# Shaping an antibody against a Kyanoviridae homing endonuclease

The surface this antibody covers on its target, a homing endonuclease from Kyanoviridae, consists of a helix, neighbouring strands and nearby loops. It mixes hydrophobic side chains with charges of both signs.

Target sequence: MSTTGRVSGKSNTFCIQYWKVGDAANPKVMRRINADGMVISAKKYDEVFFYNRMEHAIDDMRWFYDNGFDGKIKKCCKGRNGNFWLI

Starting antibody Fv: VH: QVQLVESGAEVKKPGSSVKVSCKASGGNVDDDLLSWVRQAPGQGPEWMGGIFPDSGTAKYAPKFQGRVTITADDFAGTVYMELSSLRSEDTAMYYCAKVDFLDHFGAMDVWGKGTTVTVSS VL: QSVLTQPPSVSAAPGQKVTISCSGSSSVIGGNYVSWYQQLPGTAPKLLIYDNSKRPSGIPDRFSGSKSGTSATLGITGLQTGDEADYYCGTFVFRPQLHGVFGGGTKLTVL

Backbone model:
Amino acid sequence: MSTTGRVSGKSNTFCIQYWKVGDAANPKVMRRINADGMVISAKKYDEVFFYNRMEHAIDDMRWFYDNGFDGKIKKCCKGRNGNFWLI
Amino acid sequence: QVQLVESGAEVKKPGSSVKVSCKASGGNVDDDLLSWVRQAPGQGPEWMGGIFPDSGTAKYAPKFQGRVTITADDFAGTVYMELSSLRSEDTAMYYCAKVDFLDHFGAMDVWGKGTTVTVSS
Amino acid sequence: QSVLTQPPSVSAAPGQKVTISCSGSSSVIGGNYVSWYQQLPGTAPKLLIYDNSKRPSGIPDRFSGSKSGTSATLGITGLQTGDEADYYCGTFVFRPQLHGVFGGGTKLTVL
């Protein structure tokens, strides 16, 4: 909507946290989905796949559910030495 | 503080269509799904569908697929819902509701006050 | 009926505690985030709980939420007559397409 803007410093940088169904204690953060359908996790901030449109994150959440994962759309904060944490 | 204001109440005849609007103001909704939820008298709410305003992509509940069309007008800051082939059971309160996937994890965090659509002969 | 099942009514005296259940399939509740809405007579629904258990700003801590397996629960302690309302659970399901679902609602009476 073009009428007003949300006050946001970094809220437009969001990602997908995912885990195998039944294994929520071992979450990962999406880096990419390969052409063969294998999902690759991010280990560092610069590897995180960041979305700029919620529609695209929602479409990928469906992919995760279709492929035996659960997931959550989250904000990602940059830590020291290229690390990251989610909020 | 996003506010949502629906258009005024409508009285319609069976077989006609109704188009209601929802104006969003007071905040940025680019990351949100702007949804329509109806509630017939004495019933629970039903999600009808929603739209991502920046892309214009709409999503629809299976029950309403084929009868409802949701569109957005970026210049007006407004979304529209059109329901066709009206029947008496379409008499309900129609709400505009904002779905926040990022900060509220898919909850409808802001609701309009609703607008009545009455279908009678 | 509703994809999410709630008891049609619950009641308790002022100062008491109630719980309201919301059950569904593993595909609806199990991997998704449950929200709860309060609807006072003659008003629009209001968000009460999100992300299974979190309270928005302005919701007192006597309202609580939890989820286990295919069931979610809203808890209300210290009941007040102003809590008489309809309560709905809800969530978004991503398959086959994104769509929202609500429970059929629970009428809370404070006696």
């Amino acid at each position: 909507m073009s009428t007003t803007g949300r006050v946001s410093g970094k809220s437009n940088t969001f990602c997908i946290q995912y885990w195998k169904v039944g294994d929520a204690a071992n979450p990962k953060v999406m880096r990419r989905i390969n052409a063969d359908g294998m999902v690759i996790s991010a280990k560092k901030y610069d590897e995180v796949f960041f979305y700029n449109r919620m529609e695209h994150a929602i479409d990928d959440m469906r992919w995760f559910y279709d492929n035996g994962f659960d997931g959550k759309i989250k904000k990602c904060c940059k830590g020291r030495n290229g690390n990251f944490w989610l909020i | 503080q996003v506010q949502l204001v629906e258009s005024g109440a409508e009285v319609k005849k069976p077989g006609s269509s109704v188009k209601v609007s929802c104006k969003a103001s007071g905040g940025n909704v680019d990351d949100d799904l702007l949804s329509w939820v109806r509630q017939a008298p004495g019933q629970g709410p039903e999600w009808m569908g929603g739209i991502f305003p920046d892309s214009g992509t709409a999503k629809y509940a299976p029950k309403f697929q084929g009868r409802v069309t949701i569109t957005a007008d970026d210049f007006a800051g407004t979304v529209y819902m059109e329901l066709s082939s009206l029947r008496s059971e379409d008499t309900a309160m129609y709400y505009c509701a904002k779905v926040d996937f990022l900060d509220h994890f898919g909850a409808m965090d802001v609701w309009g006050k609703g607008t009545t659509v009455t279908v009678s002969s | 009926q509703s994809v999410l099942t709630q008891p049609p009514s619950v009641s308790a005296a002022p100062g008491q505690k109630v719980t309201i259940s919301c059950s569904g399939s593993s595909s609806v509740i199990g991997g998704n985030y449950v929200s709860w809405y309060q609807q006072l007579p003659g008003t629009a629904p209001k968000l009460l709980i999100y992300d299974n258990s979190k309270r928005p700003s302005g919701i007192p801590d006597r309202f609580s939420g939890s989820k286990s397996g295919t069931s979610a629960t809203l808890g209300i302690t210290g009941l007040q007559t102003g809590d008489e309302a309809d309560y709905y659970c809800g969530t978004f399901v991503f398959r086959p397409q994104l769509h929202g679902v609500f429970g059929g609602g629970t009428k809370l009476t404070v006696l």

Numbering runs sequentially along each chain rather than by an antibody scheme. Binder residues are marked VH or VL, and unmarked residues belong to the target. All structures, and all verdicts on whether binding rises, falls or holds, are computed rather than measured. Each design is built from and compared with the best so far, called the parent.

## VH Asn28→Tyr and VH Val29→Ile

Neither of these CDR-H1 residues touches the target steadily. What happens when both grow larger?

Prediction: The design is predicted to bind more weakly, and the parent stays. VH Tyr28 rests against the target's Val7 and Gly9, while VH Ile29 grazes Arg6 and Val7. The pose shifts and VL Phe94 loses Arg62, so the new contacts may come at the established interface's expense.

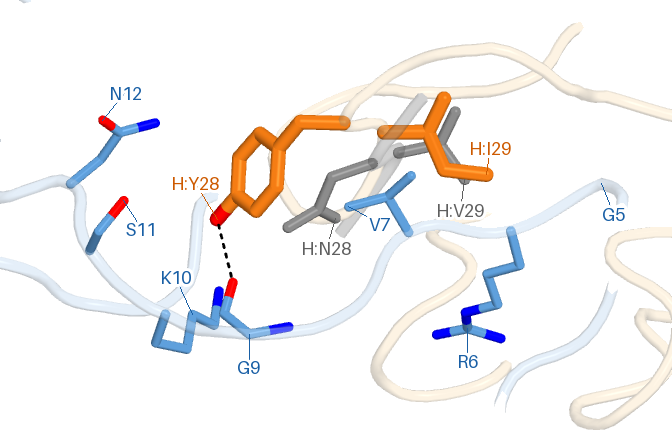
VH Asn28→Tyr and VH Val29→Ile, with old side chains gray, new ones orange and target residues, including Arg6, Val7 and Gly9, blue. Here and below, any dashes link polar atoms that lie close in one sampled model; the text follows the consensus of the predictions, so the two can differ.

## VL Gly31→Arg and VL Gln97→Asp

VL Gly31 in CDR-L1 hydrogen-bonds to Tyr65 through its backbone, and VL Gln97 in CDR-L3 brushes Arg62. What do charges do here?

Prediction: Predicted affinity increases, and this design becomes the parent. In a shifted pose, VL Arg31 forms a salt bridge with Asp70 and hydrogen-bonds to the backbone of Tyr65 and Phe69, while VL Asp97 pairs with Arg62. Complementary charge probably helps, though the replacements' contributions cannot be separated.

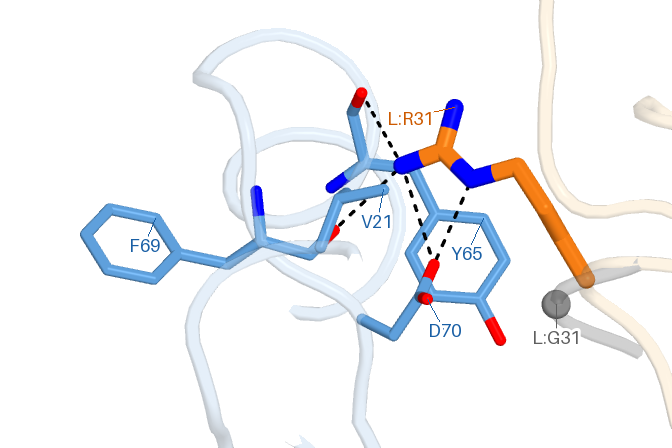
VL Gly31→Arg beside target Tyr65, Phe69 and Asp70.

## VH Ser55→Trp and VH Lys59→Glu

In CDR-H2, VH Ser55 hydrogen-bonds to Glu55 and VH Lys59 just reaches Asp59. How do a large ring and a reversed charge fare?

Prediction: The design underperforms in silico. VH Trp55 lies against Arg53 and Glu55, and VH Glu59 bridges to Arg62. These gains may not repay the loss of serine's hydrogen bond.

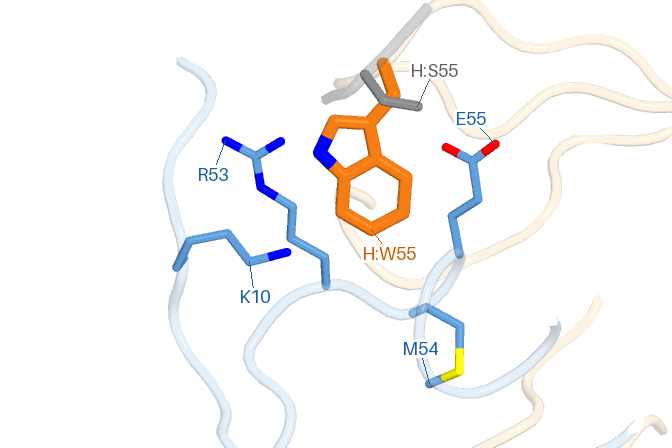
VH Ser55→Trp near target Arg53 and Glu55.

## VL Phe92→Met and VL Phe94→Leu

In CDR-L3, VL Phe92 has no steady target contact, while VL Phe94 covers Ile58, Met61 and Tyr65 on the helix. What follows when both rings go?

Prediction: The design is predicted to bind more tightly and becomes the parent. VL Leu94 nestles against Met61, Arg62 and Tyr65, adding a backbone hydrogen bond to Arg62. Leucine may fit the helix better, although VL Met92, still without steady contact, could contribute indirectly.

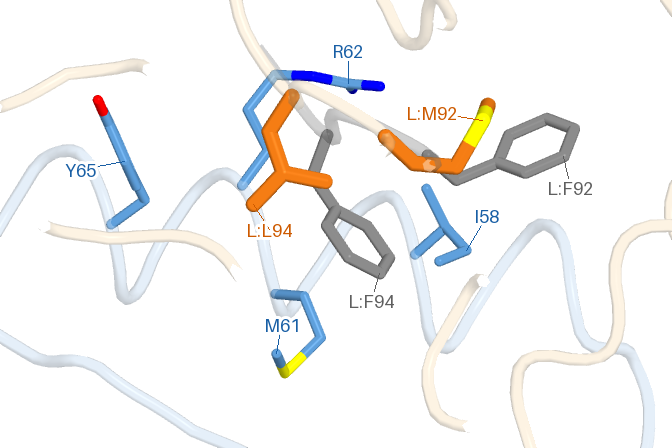
VL Phe94→Leu and VL Phe92→Met with target Met61, Arg62 and Tyr65.

## VH Asp30→Ser and VL Arg95→Trp

VH Asp30 in CDR-H1 skims Lys10. VL Arg95 lies along Arg62 and Tyr65 and forms a salt bridge with Asp66. Do these binder charges matter?

Prediction: Predicted affinity is about unchanged, so the parent stays. VH Ser30 remains peripheral, and VL Trp95 covers Tyr65 and Asp66. Its packing may offset the lost salt bridge.

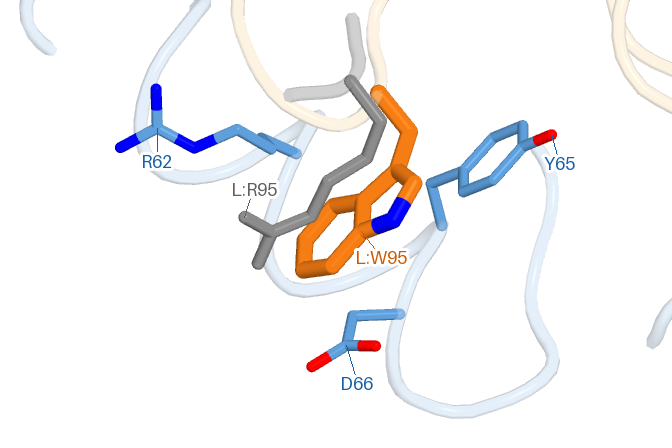
VL Arg95→Trp beside target Arg62, Tyr65 and Asp66.

## VH Phe105→Leu and VL Tyr33→Trp

VH Phe105 in CDR-H3 leans on Lys72 and Lys74 in a target strand. VL Tyr33 touches Lys72 and hydrogen-bonds to the Gly71 backbone. What does resizing both do?

Prediction: Predicted affinity decreases sharply. VH Leu105 no longer reaches Lys74, and VL Trp33 touches Gly71 and Lys72 without the hydrogen bond. Either the missing phenyl ring or the missing hydroxyl could be responsible.

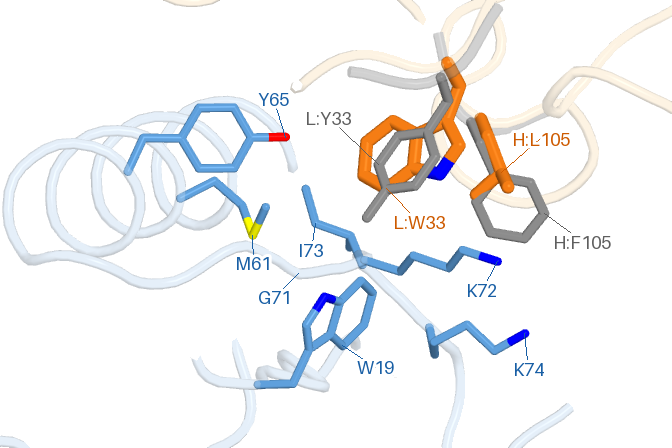
VL Tyr33→Trp and VH Phe105→Leu around target Gly71, Lys72 and Lys74.

## VH Asp30→Lys and VH Asp103→Arg

VH Asp30 sits at the fringe near Lys10, and VH Asp103 forms a salt bridge with Lys75. What if both turn positive?

Prediction: The design roughly matches the parent in silico and is not kept. VH Lys30 hydrogen-bonds to the Asn52 backbone, while VH Arg103 finds no lasting partner. The Lys75 bridge may be worth little, or the new bond may compensate.

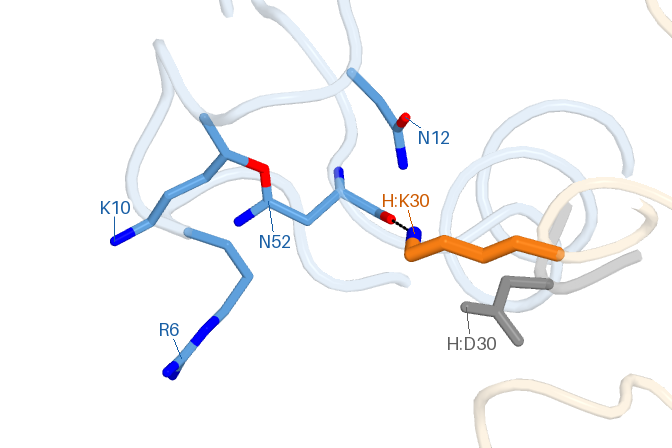
VH Asp30→Lys near target Lys10 and Asn52.

## VH Phe52→Arg and VH Phe101→Trp

At the start of the helix, VH Phe52 contacts Met54 and Glu55, and VH Phe101 contacts Met54 and Ile58. How does this patch receive a charge and a larger ring?

Prediction: The design is predicted to bind far more weakly. No reliable pose emerges, so contacts cannot explain why. Charge or crowding beside the hydrophobic Met54 is a possibility.

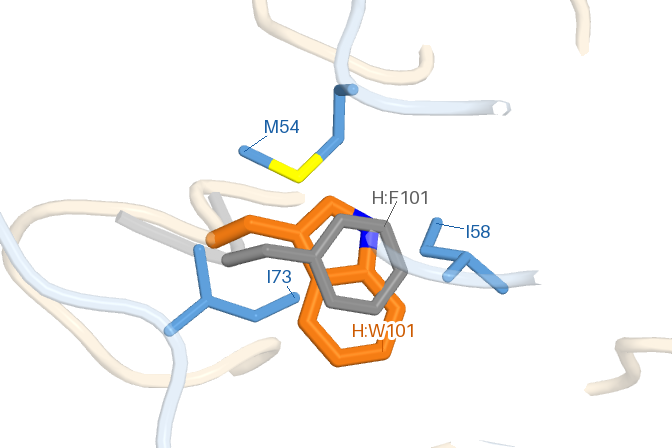
VH Phe101→Trp with target Met54, Ile58 and Ile73.

## VH Asp30→Ser and VL Arg31→Asn

VH Asp30 grazes Lys10, while VL Arg31 engages Tyr65, Phe69 and Asp70. What do neutral polar replacements bring?

Prediction: The design underperforms badly in silico. VL Asn31 makes only a backbone hydrogen bond to Tyr65. Since VH Ser30 also appears in a design with little net change, losing the arginine is the likelier cause.

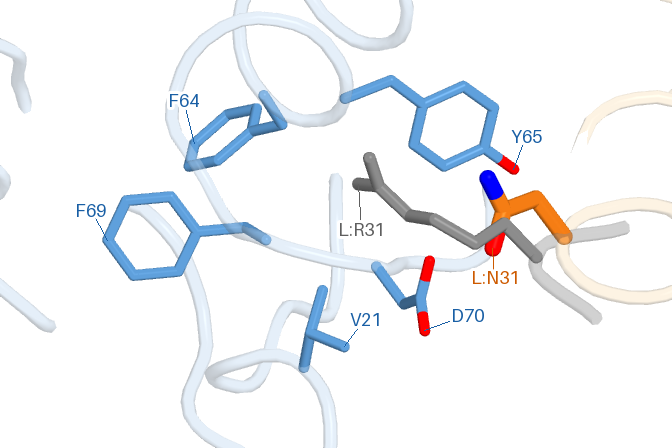
VL Arg31→Asn beside target Tyr65, Phe69 and Asp70.

## VH Asp31→Tyr and VL Pro96→Glu

VH Asp31 pairs with Lys10 and hydrogen-bonds to Asn12 in a target loop. VL Pro96 lightly touches Arg62. How do an aromatic and an acid compare?

Prediction: Predicted affinity decreases. VH Tyr31 trades the polar contacts for packing against Phe14, and VL Glu96 forms no salt bridge. VL Leu94 also loses Arg62, perhaps because proline helps shape CDR-L3.

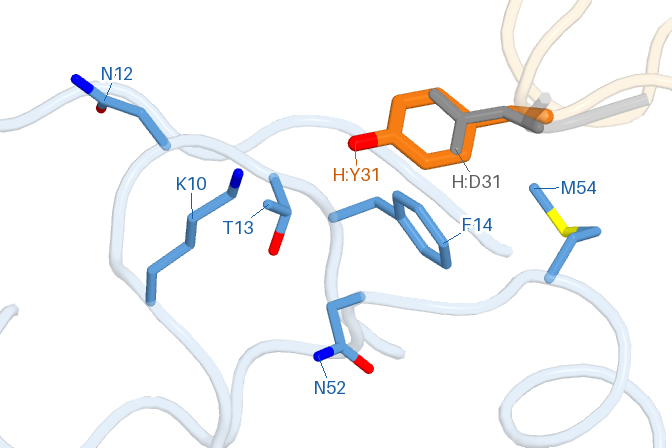
VH Asp31→Tyr near target Lys10, Asn12 and Phe14.

## VH Asp30→Glu and VL Arg31→Trp

VH Asp30 brushes Lys10, and VL Arg31 lies against Tyr65 while pairing with Asp70. What comes of a longer acid and an indole ring?

Prediction: The design is predicted to bind more weakly. VH Glu30 stays marginal. VL Trp31 reaches Met61, but this hydrophobic contact apparently falls short of arginine's salt bridge and hydrogen bonds.

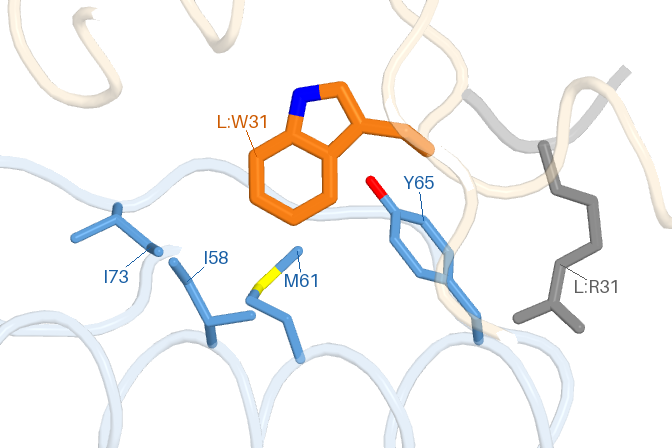
VL Arg31→Trp near target Met61 and Tyr65, with the old binder laid onto the new pose.

## VH Phe101→Val and VH Phe105→Leu

These CDR-H3 rings meet different partners: VH Phe101 touches Met54 and Ile58, and VH Phe105 touches Lys72 and Lys74. How do smaller hydrophobic residues perform?

Prediction: Predicted affinity decreases steeply. VH Val101 keeps Met54 but exchanges Ile58 for Ile73, and VH Leu105 again loses Lys74. The smaller side chains probably leave the interface less well filled.

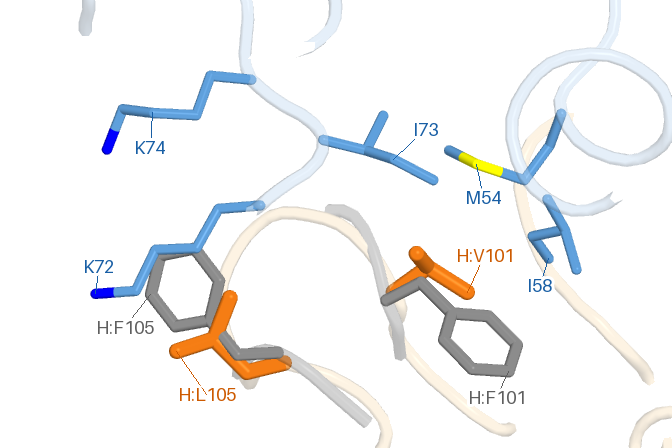
VH Phe101→Val and VH Phe105→Leu with target Met54, Ile58, Lys72 and Lys74.

## VH Ser55→Asp and VH Phe101→Met

VH Ser55 bonds to Glu55, and VH Phe101 spans Met54 and Ile58. What do an acid and a flexible hydrophobic chain offer?

Prediction: The design underperforms by a wide margin in silico. VH Asp55 gains a salt bridge with Arg53 but gives up Glu55, and VH Met101 reaches only Met54. The losses along the helix seem to outweigh the new charge pairing.

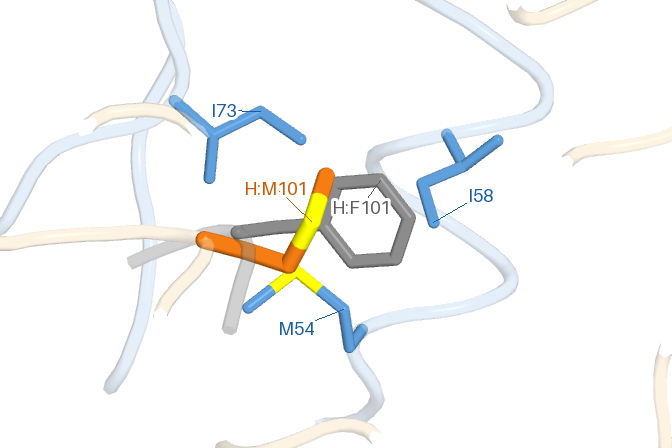
VH Phe101→Met beside target Met54, Ile58 and Ile73.

## VH Leu102→Pro and VL Leu94→Glu

VH Leu102 in CDR-H3 sits among Phe14, Met54, Ile73, Lys74 and Lys75. VL Leu94 meets Met61, Arg62 and Tyr65. What happens when both leucines are replaced?

Prediction: The design is predicted to bind much more weakly, and its placement is uncertain. Proline might distort CDR-H3, and glutamate might bury a charge, but there are no contacts to confirm either idea.

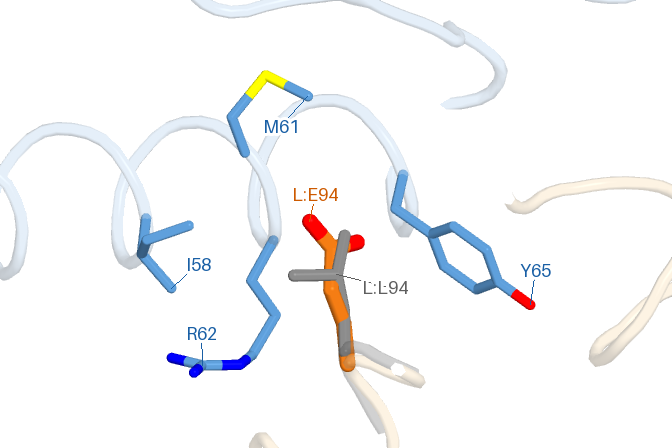
VL Leu94→Glu near target Met61, Arg62 and Tyr65, with the variant laid onto the parent's pose.

## VH Phe52→Lys and VL Arg95→Thr

VH Phe52 rests on Met54 and Glu55, while VL Arg95 meets Arg62, Tyr65 and Asp66. What follows from changing contacts at both ends of the helix?

Prediction: Predicted affinity decreases greatly, with no dependable pose to interpret. Because tryptophan appears acceptable at VL 95, lost packing at either site seems a likelier cause than the lost salt bridge alone.

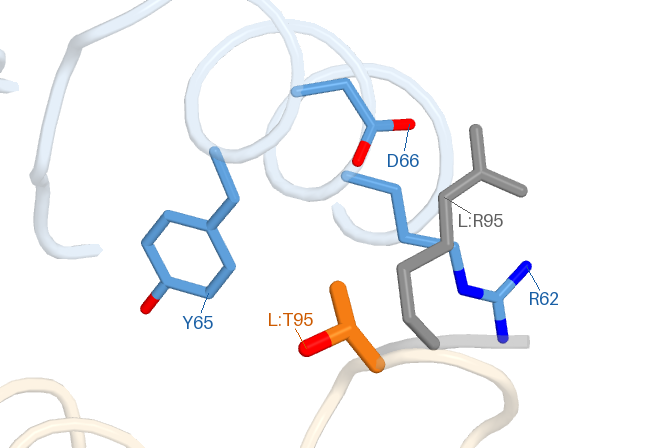
VL Arg95→Thr with target Arg62, Tyr65 and Asp66.

## VH Leu102→Phe and VL Arg31→Asn

VH Leu102 lies between Phe14, Met54 and the stretch from Ile73 to Lys75. VL Arg31 holds Tyr65, Phe69 and Asp70. What if the first grows and the second shrinks?

Prediction: The design strongly underperforms in silico. VH Phe102 keeps leucine's neighbours, whereas VL Asn31 only grazes Tyr65. Both designs with this asparagine fare poorly, which points to the missing arginine and leaves phenylalanine's effect unresolved.

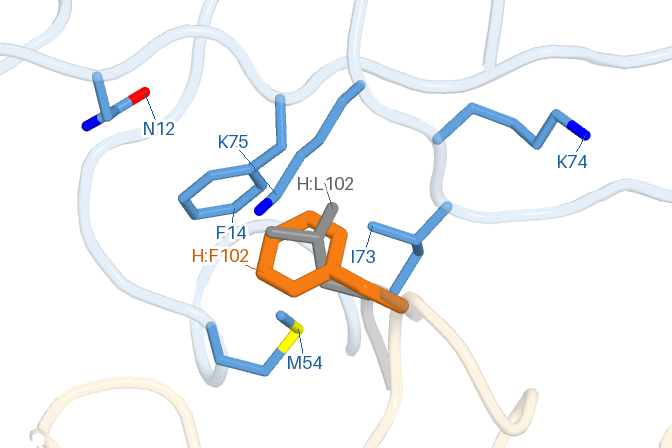
VH Leu102→Phe among target Phe14, Met54 and Ile73.

## VH Phe52→His and VH Leu102→Lys

VH Phe52 and VH Leu102 both contact Met54, and the leucine's other partners include Phe14 and Ile73. How do more polar side chains fare?

Prediction: The design is predicted to bind far more weakly. Its pose is too uncertain to read contacts from, but stripping water from polar groups to cover a hydrophobic patch would plausibly be costly.

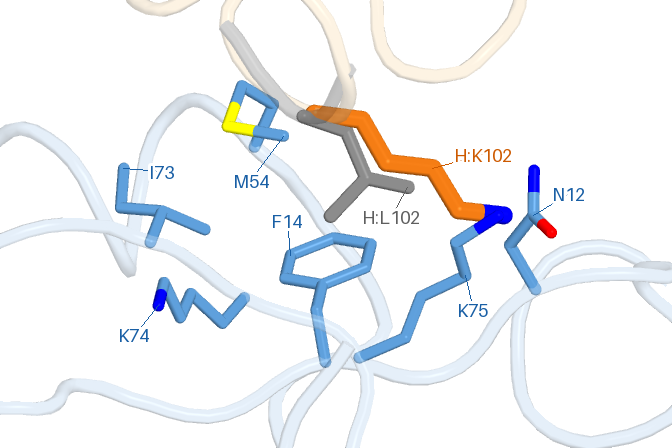
VH Leu102→Lys near target Phe14, Met54 and Ile73, with the variant laid onto the parent's pose.

## VH Ser55→Arg and VL Arg31→Gly

VH Ser55 bonds to Glu55, and VL Arg31 to Tyr65, Phe69 and Asp70. What if one becomes arginine while the other returns to glycine?

Prediction: Predicted affinity decreases markedly. VH Arg55 lands beside the similarly charged Arg53, and VL Gly31 scarcely reaches Tyr65 or Asp70. Repulsion and lost polar bonds may both contribute.

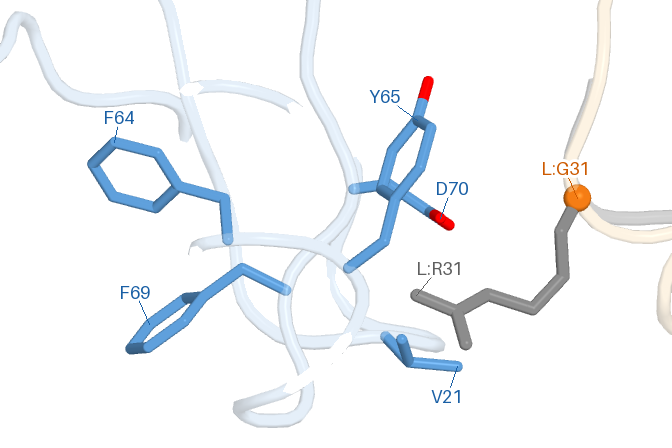
VL Arg31→Gly beside target Tyr65, Phe69 and Asp70.

## What this target wants from a binder

The best design carries VL Gly31→Arg, VL Gln97→Asp, VL Phe92→Met and VL Phe94→Leu, with VH unchanged. It is predicted to bind far more tightly than the starting antibody, and its interface is modelled with confidence.

Final sequence: VH: QVQLVESGAEVKKPGSSVKVSCKASGGNVDDDLLSWVRQAPGQGPEWMGGIFPDSGTAKYAPKFQGRVTITADDFAGTVYMELSSLRSEDTAMYYCAKVDFLDHFGAMDVWGKGTTVTVSS VL: QSVLTQPPSVSAAPGQKVTISCSGSSSVIGRNYVSWYQQLPGTAPKLLIYDNSKRPSGIPDRFSGSKSGTSATLGITGLQTGDEADYYCGTMVLRPDLHGVFGGGTKLTVL

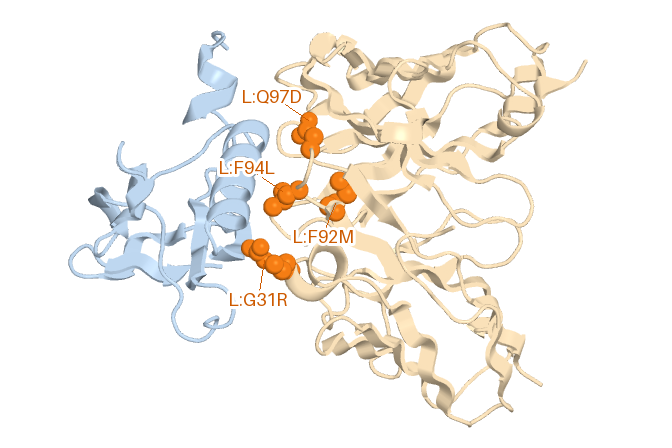
The final complex, with the target pale blue, the binder pale orange and side chains that differ from the start as orange spheres.

Because the replacements come in pairs, each position's preference is an inference. At the hydrophobic patch formed by Phe14, Met54, Ile58 and Ile73, the predictions favor phenylalanine at VH 52 and VH 101 and leucine at VH 102. Farther along the helix, they favor leucine at VL 94, accompanied by VL Met92. Along the strand from Gly71 to Lys74, they favor keeping the ring of VH Phe105 and the hydroxyl of VL Tyr33.

Among polar contacts, the best supported is VL Arg31, which reaches both Asp70 and the nearby target backbone. The predictions also favor aspartates at VL 97 and VH 31, facing Arg62 and Lys10 respectively, and a small hydrogen-bond donor at VH 55 for Glu55. VH 30 and VH 103 appear more tolerant, and VL 95 seems to accept arginine or tryptophan.

Overall, the predictions favor designs that avoid putting charge on the hydrophobic contacts, shrinking the CDR-H3 rings or trading well-placed hydrogen bonds for bulk.